# Side-chain preferences of a nanobody against an archaeal MoaD/ThiS family protein

A phenylalanine, set in a loop beside a glutamate, is the only aromatic residue of the site examined here on an archaeal MoaD/ThiS family protein. The structures and changes in binding described below are computed predictions, not measurements.

The target sequence is: MRSWPVCARSYATVIRMMHCPIAMQVHLNGRDHDLKIEVEPGQTVRQVLAEANILPSTVIVSFEGTILPHSTILSSDVILLVTTVSSGG

The starting nanobody is: EVQLLESGGGLVQPGGSLRLSCAASGRTSGILRRAWFRQAPGKERELVSEIHKPGRTNYADSVKGRFTISRDNSKNTLYLQMNSLKPEDTAVYYCNAFKLEAGRLDSYWGQGTLVTVSS

Folding the sequences together gives this model.
């Protein structure tokens, strides 16, 4: 199925013929983490962290130097830097 | 929404050079990373090179020293200079961009440009 890039390529027809939710791979990379998680597109950073058993309050997530709020919606394969916050909070 | 259009593909002999272009149009603010991918017949799509918003670049091992990614922000255009081309560089080359806007991190793809390296 990797040669079939999008289940909704031809909206109605392709969707009816394929039960292939396009999973996206999120690579959570950092000093304390190195995880590759497969989730459905459209999930938030918070949801991805939950799938990886990472408490959202313990980390800051960034993409290419830009901090992403945990409510940020992800739609494609991506590598995110996960930085553990050291506050006593 | 961002539209990406690749150009510059073609037939070239081994050892030759090509320069690929990828023009971006639409709402291009918020682009954080731009990249070139390629897919050869029967193989999975692979990352060739990427350039990040601050200018940091990365290359696949198979192309280091031969390919150079660059950009012209005034024209919203990404380039890939391909030198010392080999038959194994034959593939459809795709332009890709990641954009952060309105709480979404989205990826956009062009339709591809064919590069054939053959004697």
């Amino acid at each position: 199925m990797r040669s079939w890039p999008v289940c909704a390529r031809s909206y109605a027809t392709v969707i009816r013929m394929m039960h292939c939710p396009i999973a996206m791979q999120v690579h959570l990379n950092g000093r304390d983490h190195d995880l590759k998680i497969e989730v459905e597109p459209g999930q938030t950073v918070r949801q991805v962290l939950a799938e990886a058993n990472i408490l959202p309050s313990t980390v800051i997530v960034s993409f290419e130097g830009t901090i992403l709020p945990h409510s940020t919606i992800l739609s494609s394969d991506v590598i995110l830097l996960v930085t553990t916050v050291s506050s006593g909070g | 929404e961002v539209q990406l259009l690749e150009s510059g593909g073609g037939l070239v002999q081994p050892g030759g050079s090509l320069r690929l272009s990828c023009a971006a149009s639409g709402r291009t603010s918020g682009i954080l990373r731009r990249a070139w991918f390629r897919q050869a017949p029967g193989k999975e799509r692979e990352l060739v090179s990427e350039i990040h918003k601050p200018g940091r670049t990365n290359y696949a091992d198979s192309v280091k020293g031969r390919f150079t990614i660059s950009r012209d922000n005034s024209k919203n255009t990404l380039y890939l200079q391909m030198n010392s081309l080999k038959p194994e560089d034959t593939a459809v080359y795709y332009c890709n961009a990641f954009k952060l806007e309105a709480g979404r991190l989205d990826s956009y793809w062009g339709q591809g440009t064919l590069v054939t390296v053959s004697s």

Numbering runs sequentially along each chain rather than by an antibody scheme, and residues are the nanobody's unless assigned to the target. Each design is built on, and compared with, the best so far, called the baseline.

## 1. Positions 103, 104 and 105

The first design changes glycine 103 to leucine, arginine 104 to lysine and leucine 105 to phenylalanine. All three original CDR3 residues contact target Ile73, and Leu105 also rests against target Phe63 and Leu74. The variant is predicted to behave as a severely compromised binder. No reliable pose emerges, perhaps because added bulk pushes the paired backbones apart.

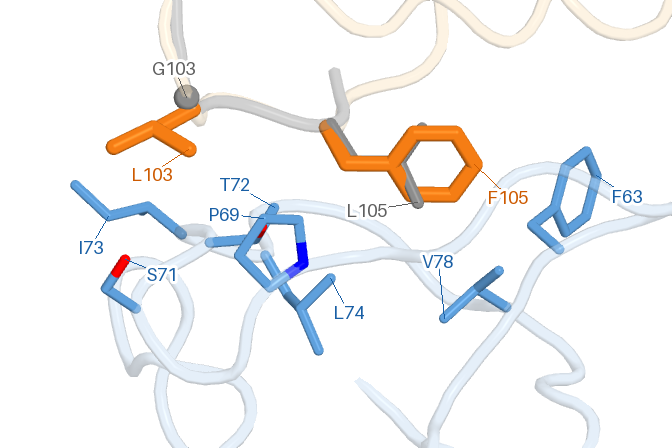
Leucine 105 to phenylalanine and glycine 103 to leucine (old gray, new orange) near target Phe63 and Ile73 (blue). These views use one predicted model apiece and draw its polar contacts as dashes; the text goes by what most predictions agree on, which may be fewer bonds.

## 2. Positions 98, 106 and 107

The replacements, all in CDR3, are phenylalanine 98 to tyrosine, aspartate 106 to lysine and serine 107 to arginine. Phe98 meets target Phe63 and Val78, Asp106 hydrogen-bonds to target Ser75, and Ser107 grazes target Ser75 and Ser76. If tested, this design should fall far behind the baseline. Its placement is uncertain; long cationic side chains may fit poorly beside the serines.

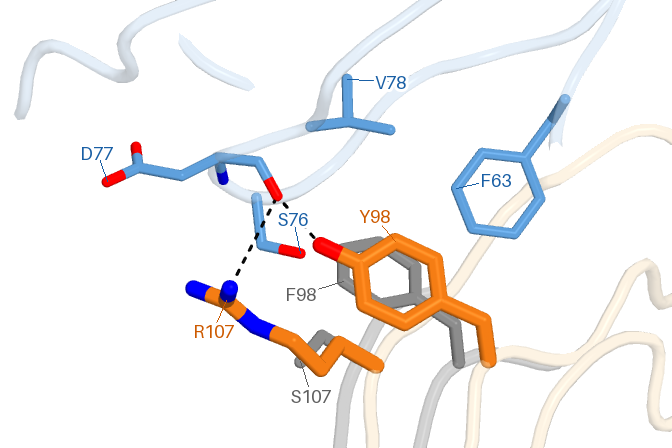
Phenylalanine 98 to tyrosine and serine 107 to arginine near target Phe63 and Ser76.

## 3. Positions 56, 103 and 107

Arginine 56 to threonine accompanies glycine 103 to threonine and serine 107 to phenylalanine. Arg56, in CDR2, forms a salt bridge with target Glu64, while Gly103 bonds backbone to backbone with target Ile73. At first pass, predicted binding suffers greatly. No convincing complex forms, possibly reflecting both lost charge pairing and crowding.

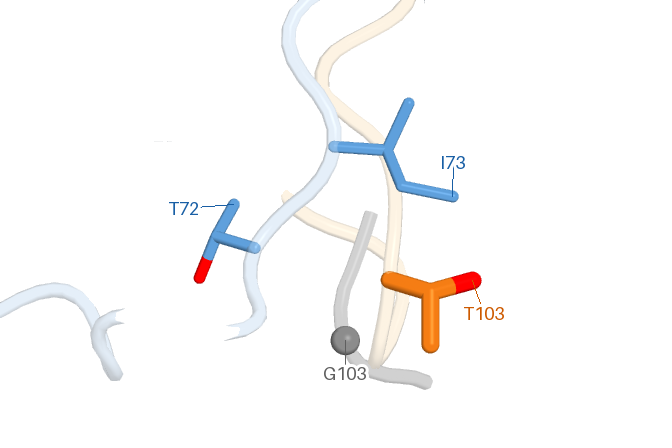
Glycine 103 to threonine near target Thr72 and Ile73.

## 4. Positions 56 and 107

Arginine 56 to leucine and serine 107 to threonine alter the same salt bridge and glancing serine contact. The nanobody is expected to be less able to bind. Leu56 makes no stable contact, and Phe98 leaves target Val78. New bonds from Thr107 to target Ser76 and from Arg33 to target Glu64 apparently cannot compensate.

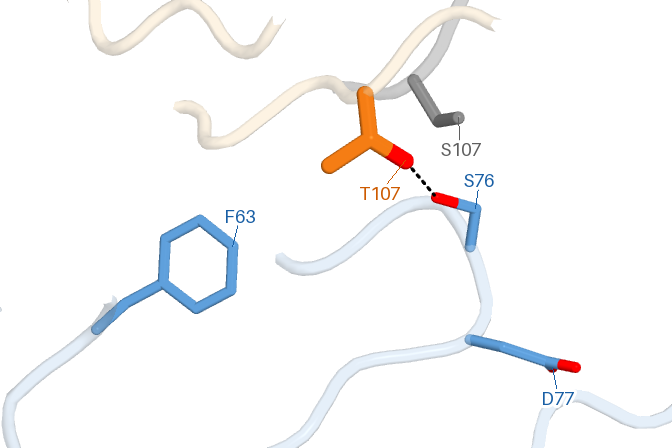
Serine 107 to threonine near target Ser76.

## 5. Positions 104, 105 and 107

Arginine 104 to serine, leucine 105 to threonine and serine 107 to leucine lie along target residues Ile73 to Ser76. They yield a far weaker modelled grip. The pose is unresolved, plausibly because small polar side chains cover target Ile73 and Phe63 poorly.

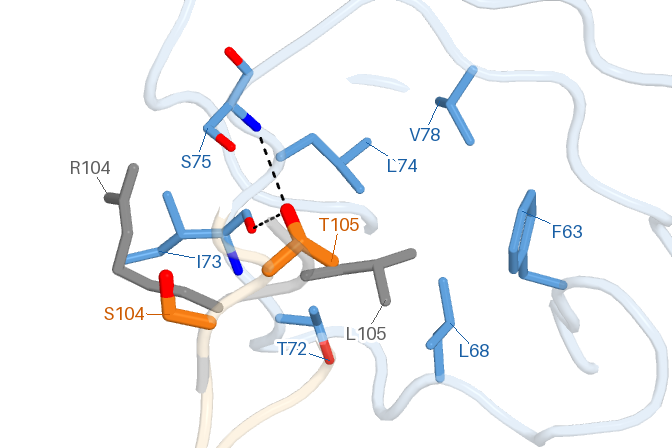
Leucine 105 to threonine and arginine 104 to serine near target Phe63 and Ile73.

## 6. Positions 56 and 105

Arginine 56 to valine and leucine 105 to isoleucine change partners of target Glu64 and Phe63, respectively. The upshot is that predicted binding deteriorates sharply, with no dependable pose. Valine cannot form a salt bridge, and isoleucine's branch near the backbone may disturb packing.

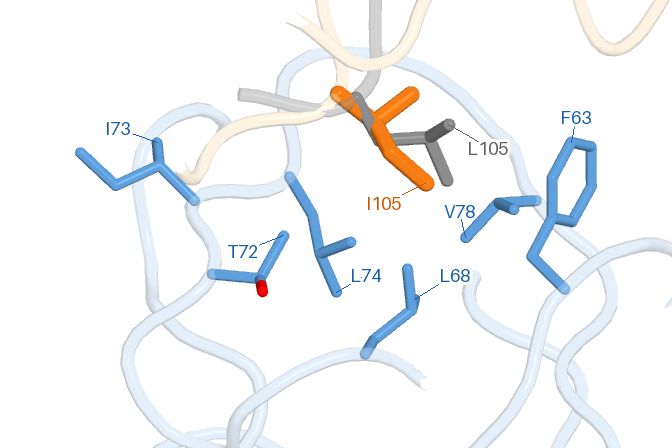
Leucine 105 to isoleucine near target Phe63 and Leu74.

## 7. Positions 104 and 106

Arginine 104 to isoleucine and aspartate 106 to proline replace the side chains touching target Ile73 and Ser75. In the model, this variant behaves as a much poorer binder. It cannot be placed reliably; proline, rigid and lacking an amide hydrogen, may distort the paired backbone.

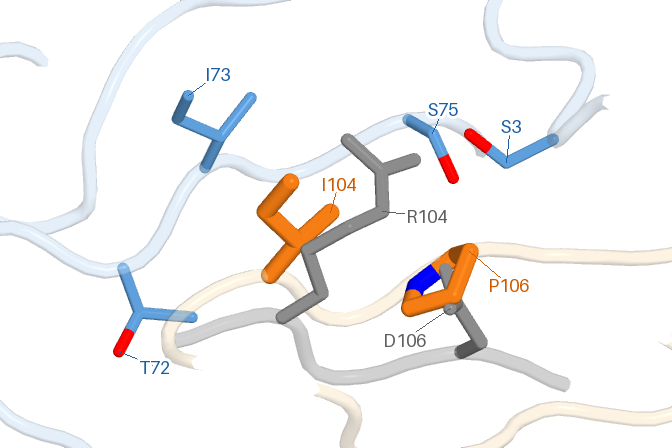
Arginine 104 to isoleucine and aspartate 106 to proline near target Ile73 and Ser75.

## 8. Positions 104 and 105

Arginine 104 to leucine and leucine 105 to isoleucine alter the packing against target Ile73, Leu74 and Phe63. In a test, the design should trail the baseline badly. It finds no clear pose, suggesting that hydrophobicity needs a matching shape.

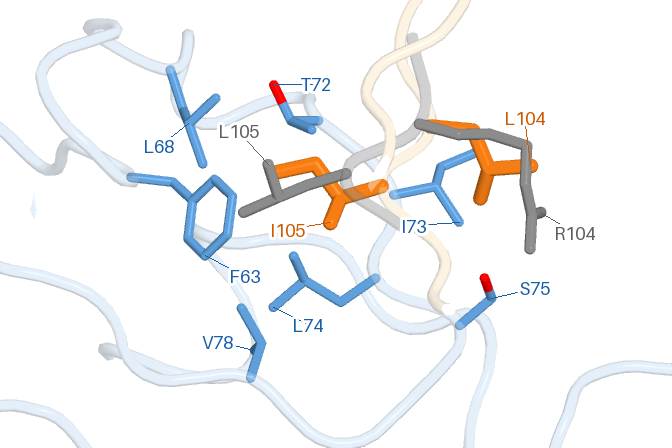
Leucine 105 to isoleucine and arginine 104 to leucine near target Ile73 and Leu74.

## 9. Positions 33, 104 and 105

Arginine 33 to lysine joins arginine 104 to tryptophan and leucine 105 to methionine. Arg33, in CDR1, only brushes target Glu64, while the others cover the hydrophobic patch. On a first reading, the combination greatly harms computed binding. No trustworthy pose results, perhaps because tryptophan is bulky or methionine too flexible.

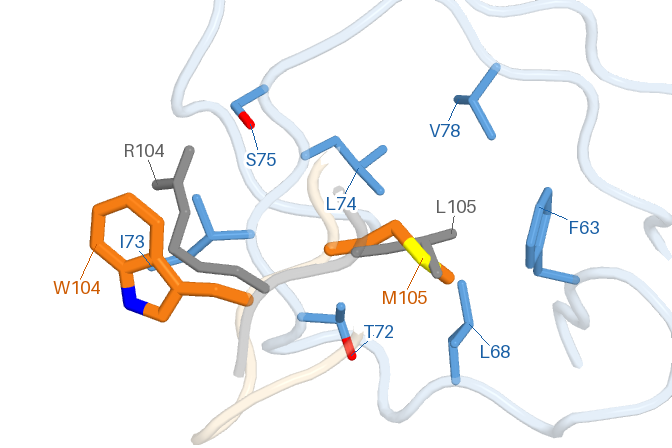
Leucine 105 to methionine and arginine 104 to tryptophan near target Phe63 and Ile73.

## 10. Positions 33, 98 and 101

This design combines arginine 33 to tyrosine, phenylalanine 98 to tyrosine and glutamate 101 to aspartate. Of the originals, only Phe98 makes substantial contact, with target Phe63 and Val78. The nanobody is expected to bind better, and becomes the baseline.

Tyr33 lies against target Phe63 and Glu64. Tyr98 keeps the ring's packing and adds a hydrogen bond to the backbone of target Asp77, while the Ser107 backbone bonds to target Ser76. Asp101 remains unengaged. Fuller enclosure of the target's ring and the added bonds probably help, though their contributions cannot be separated.

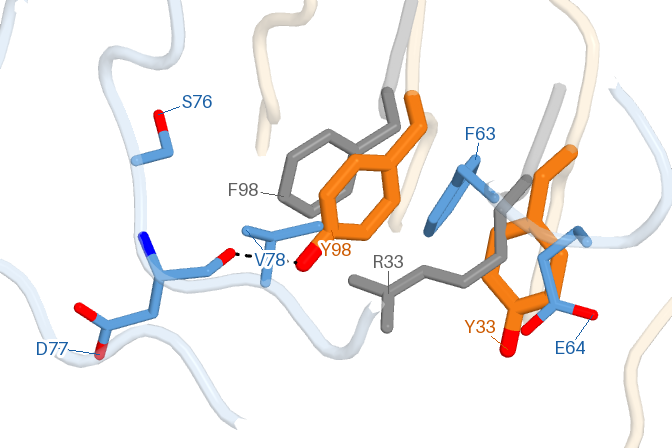
Phenylalanine 98 to tyrosine and arginine 33 to tyrosine near target Phe63, Glu64 and Asp77.

## 11. Positions 52 and 107

Histidine 52 to threonine is paired with serine 107 to glycine. His52, in CDR2, packs against and hydrogen-bonds to target Glu64; Ser107 bonds to target Ser76. The pair yields a firmer predicted grip and is carried forward. Thr52 scarcely reaches the glutamate, and Gly107 retains the backbone bond, so the contacts do not explain the gain.

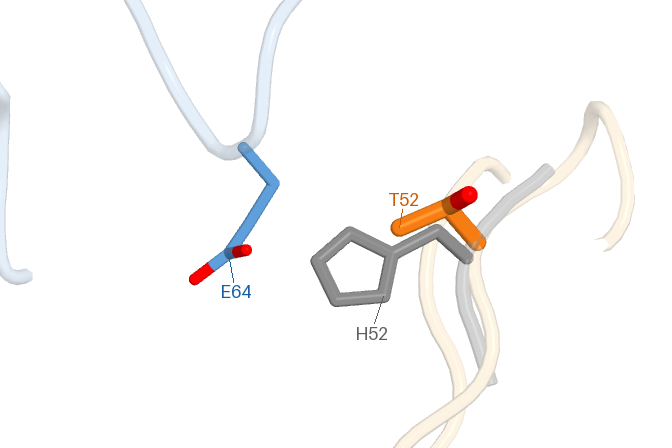
Histidine 52 to threonine near target Glu64.

## 12. Positions 102, 104 and 106

The replacements are alanine 102 to aspartate, arginine 104 to isoleucine and aspartate 106 to serine. Ala102 has no stable partner, whereas the others touch target Ile73 and Ser75. Overall, predicted binding improves, making this the baseline.

Asp102 stays free, Ile104 and Ser106 preserve their predecessors' contacts, and the Leu105 backbone gains a bond to target Ser75. Isoleucine may suit the extended backbone and its hydrophobic neighbor. Its presence here points to proline as the likelier difficulty in design 7.

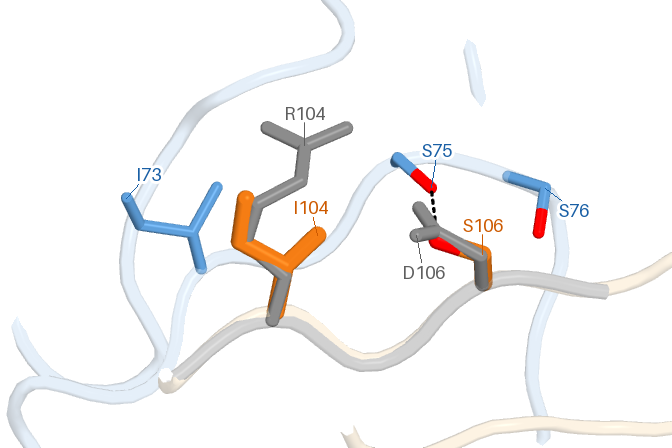
Arginine 104 to isoleucine and aspartate 106 to serine near target Ile73 and Ser75.

## 13. Positions 33, 34 and 107

Tyrosine 33 to leucine comes with arginine 34 to glutamate and glycine 107 to alanine. Tyr33 covers target Phe63 and Glu64, Arg34 is unengaged, and Gly107 bonds to target Ser76. The variant is predicted to behave as a weaker binder. The same contacts persist, leaving the loss unexplained.

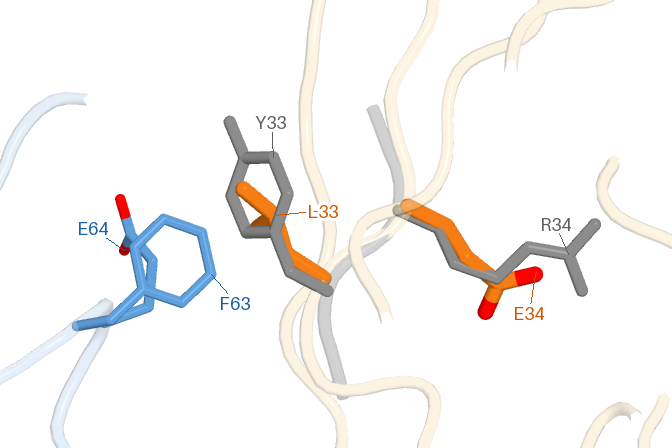
Tyrosine 33 to leucine and arginine 34 to glutamate, with target Phe63 and Glu64.

## 14. Positions 98, 104 and 105

Tyrosine 98 to threonine, isoleucine 104 to serine and leucine 105 to alanine change the residues covering target Phe63, Ile73, Leu74 and Val78. If tested, the design should finish far behind the baseline. It has no settled pose, probably because so much hydrophobic surface is removed.

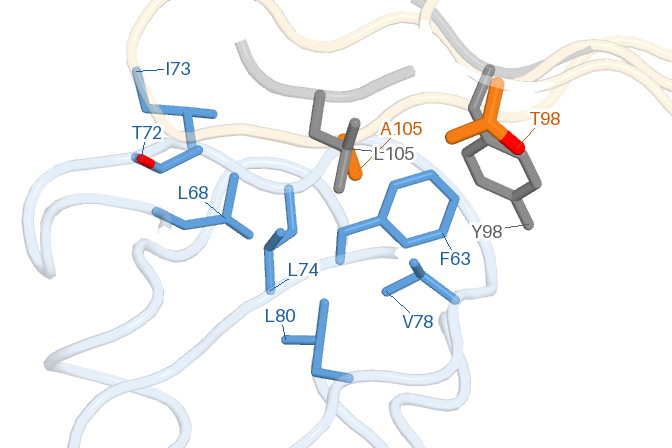
Leucine 105 to alanine and tyrosine 98 to threonine, superimposed on the earlier pose near target Phe63 and Val78.

## 15. Positions 34 and 57

Arginine 34 to glutamate and threonine 57 to isoleucine affect CDR1 and CDR2 residues without lasting target contacts. At first pass, they seem neutral for predicted binding, and the baseline stands. Neither new residue engages the target, which may explain why even a charge reversal is tolerated.

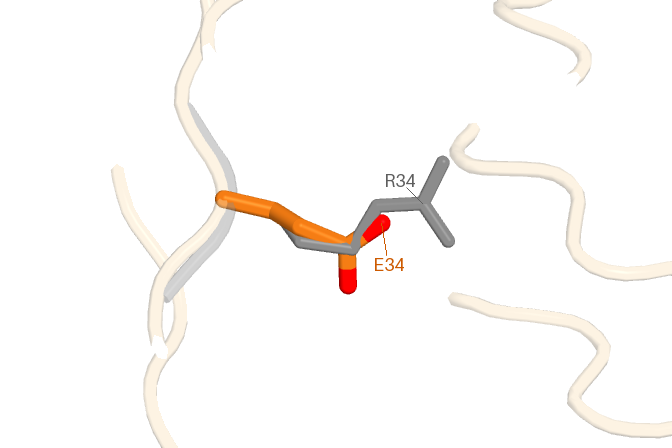
Arginine 34 to glutamate, with the old binder superimposed on the new pose and no target residue nearby.

## 16. Positions 34, 54 and 99

Arginine 34 to glutamate, proline 54 to glycine and lysine 99 to serine change one unengaged residue in each CDR. The nanobody is expected to bind about as well, so the baseline is retained. All three stay out of steady contact, although Tyr98 now also leans on target Asp77.

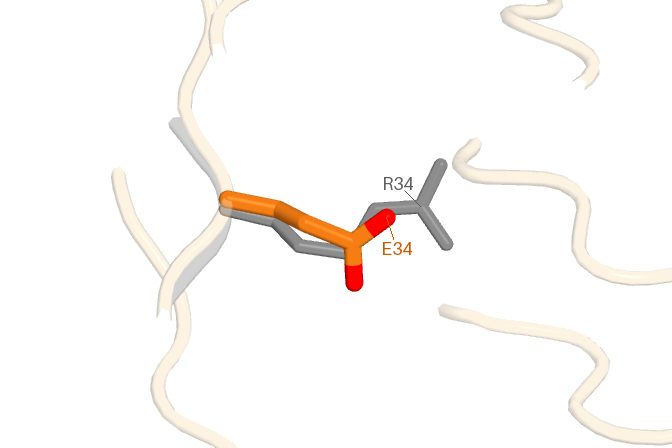
Arginine 34 to glutamate, with no target residue close enough to show.

## 17. Positions 105 and 106

Leucine 105 to asparagine accompanies serine 106 to arginine. Both originals bond to target Ser75, and Leu105 sits against target Phe63 and Leu74. The result is a much looser predicted grip. No credible pose remains, perhaps because a polar amide suits the hydrophobic patch poorly or arginine crowds its edge.

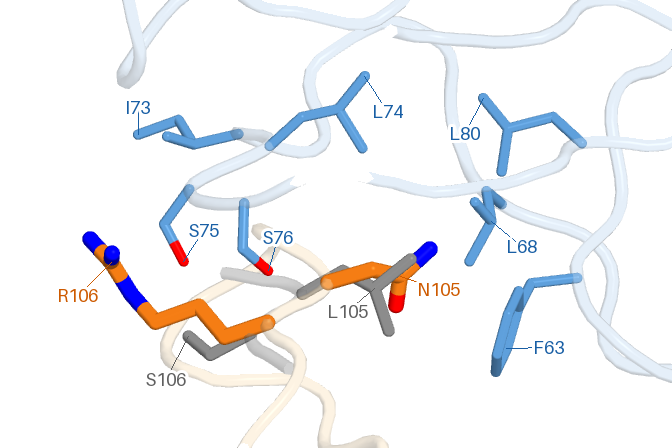
Leucine 105 to asparagine and serine 106 to arginine, superimposed on the earlier pose near target Phe63 and Ser75.

## 18. Positions 50 and 107

Glutamate 50 to tyrosine is combined with glycine 107 to serine. Glu50, in CDR2, lies near the like charge of target Glu64, and Gly107 bonds to target Ser76. In sum, computed binding deteriorates greatly. Tyr50 only skims the glutamate, Ser107 keeps the backbone bond, and Leu32 loses its packing against target Phe63. Disturbed packing may outweigh any relief of repulsion.

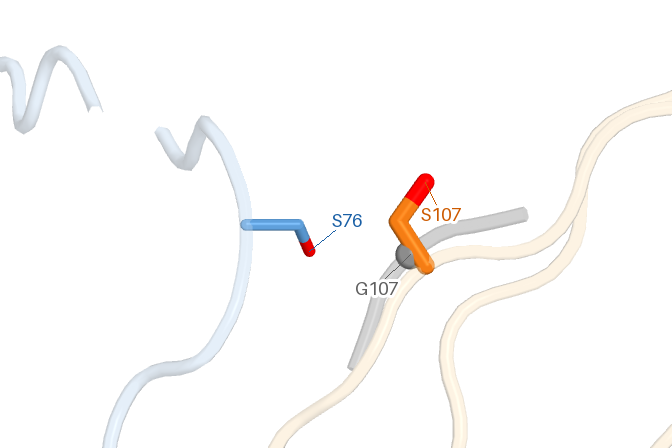
Glycine 107 to serine near target Ser76.

## 19. Positions 33 and 98

Tyrosine 33 to glutamine and tyrosine 98 to arginine replace both rings touching target Phe63. The variant is modelled as a greatly compromised binder. Most contacts survive and Thr52 now meets target Glu64, but Arg98 does not pack against target Val78. Flexible polar chains probably substitute poorly for flat rings.

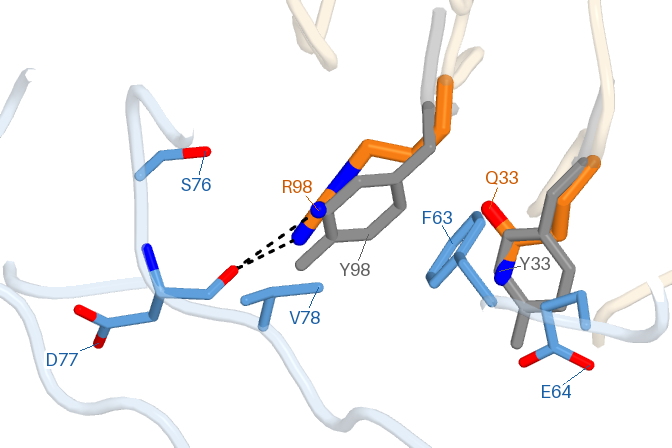
Tyrosine 98 to arginine and tyrosine 33 to glutamine near target Phe63, Glu64 and Val78.

## What the predictions favor

Design 12 is the best overall, with a confidently modelled interface and far better predicted binding than the start. It carries Tyr33, Tyr98 and Asp101 from design 10, Thr52 and Gly107 from design 11, and its own Asp102, Ile104 and Ser106.

Its sequence is: EVQLLESGGGLVQPGGSLRLSCAASGRTSGILYRAWFRQAPGKERELVSEITKPGRTNYADSVKGRFTISRDNSKNTLYLQMNSLKPEDTAVYYCNAYKLDDGILSGYWGQGTLVTVSS

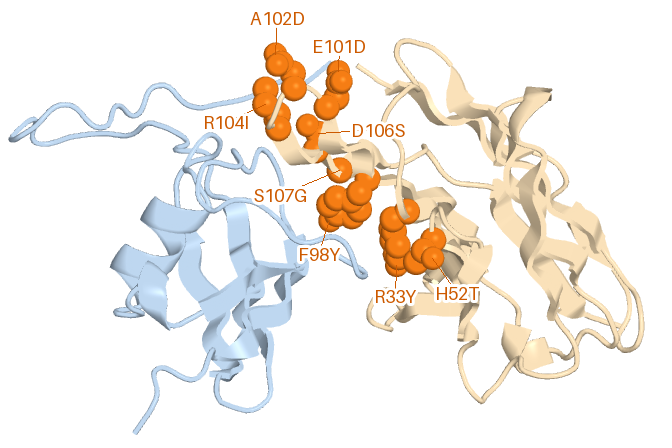
The final complex, with the target pale blue, the nanobody pale orange and side chains differing from the start as orange spheres.

The predictions favor surrounding target Phe63 with leucines at 32 and 105 and tyrosines at 33 and 98, with Tyr98 also reaching target Val78 and the Asp77 backbone. They also favor CDR3 backbone bonds along target Ile73 to Ser76, supported by glycine at 103, hydrophobic isoleucine at 104, a small polar residue at 106 and glycine at 107. Positions 34, 54, 57 and 99 appear tolerant.

The models disfavor removing the aromatic rings, enlarging 103 or 107, and placing proline or a long cationic side chain at 106. Designs replacing Glu50 or Arg56 also fare worse, and every design replacing Leu105 loses a reliable pose. Because replacements always come in groups, each single-position preference remains an inference.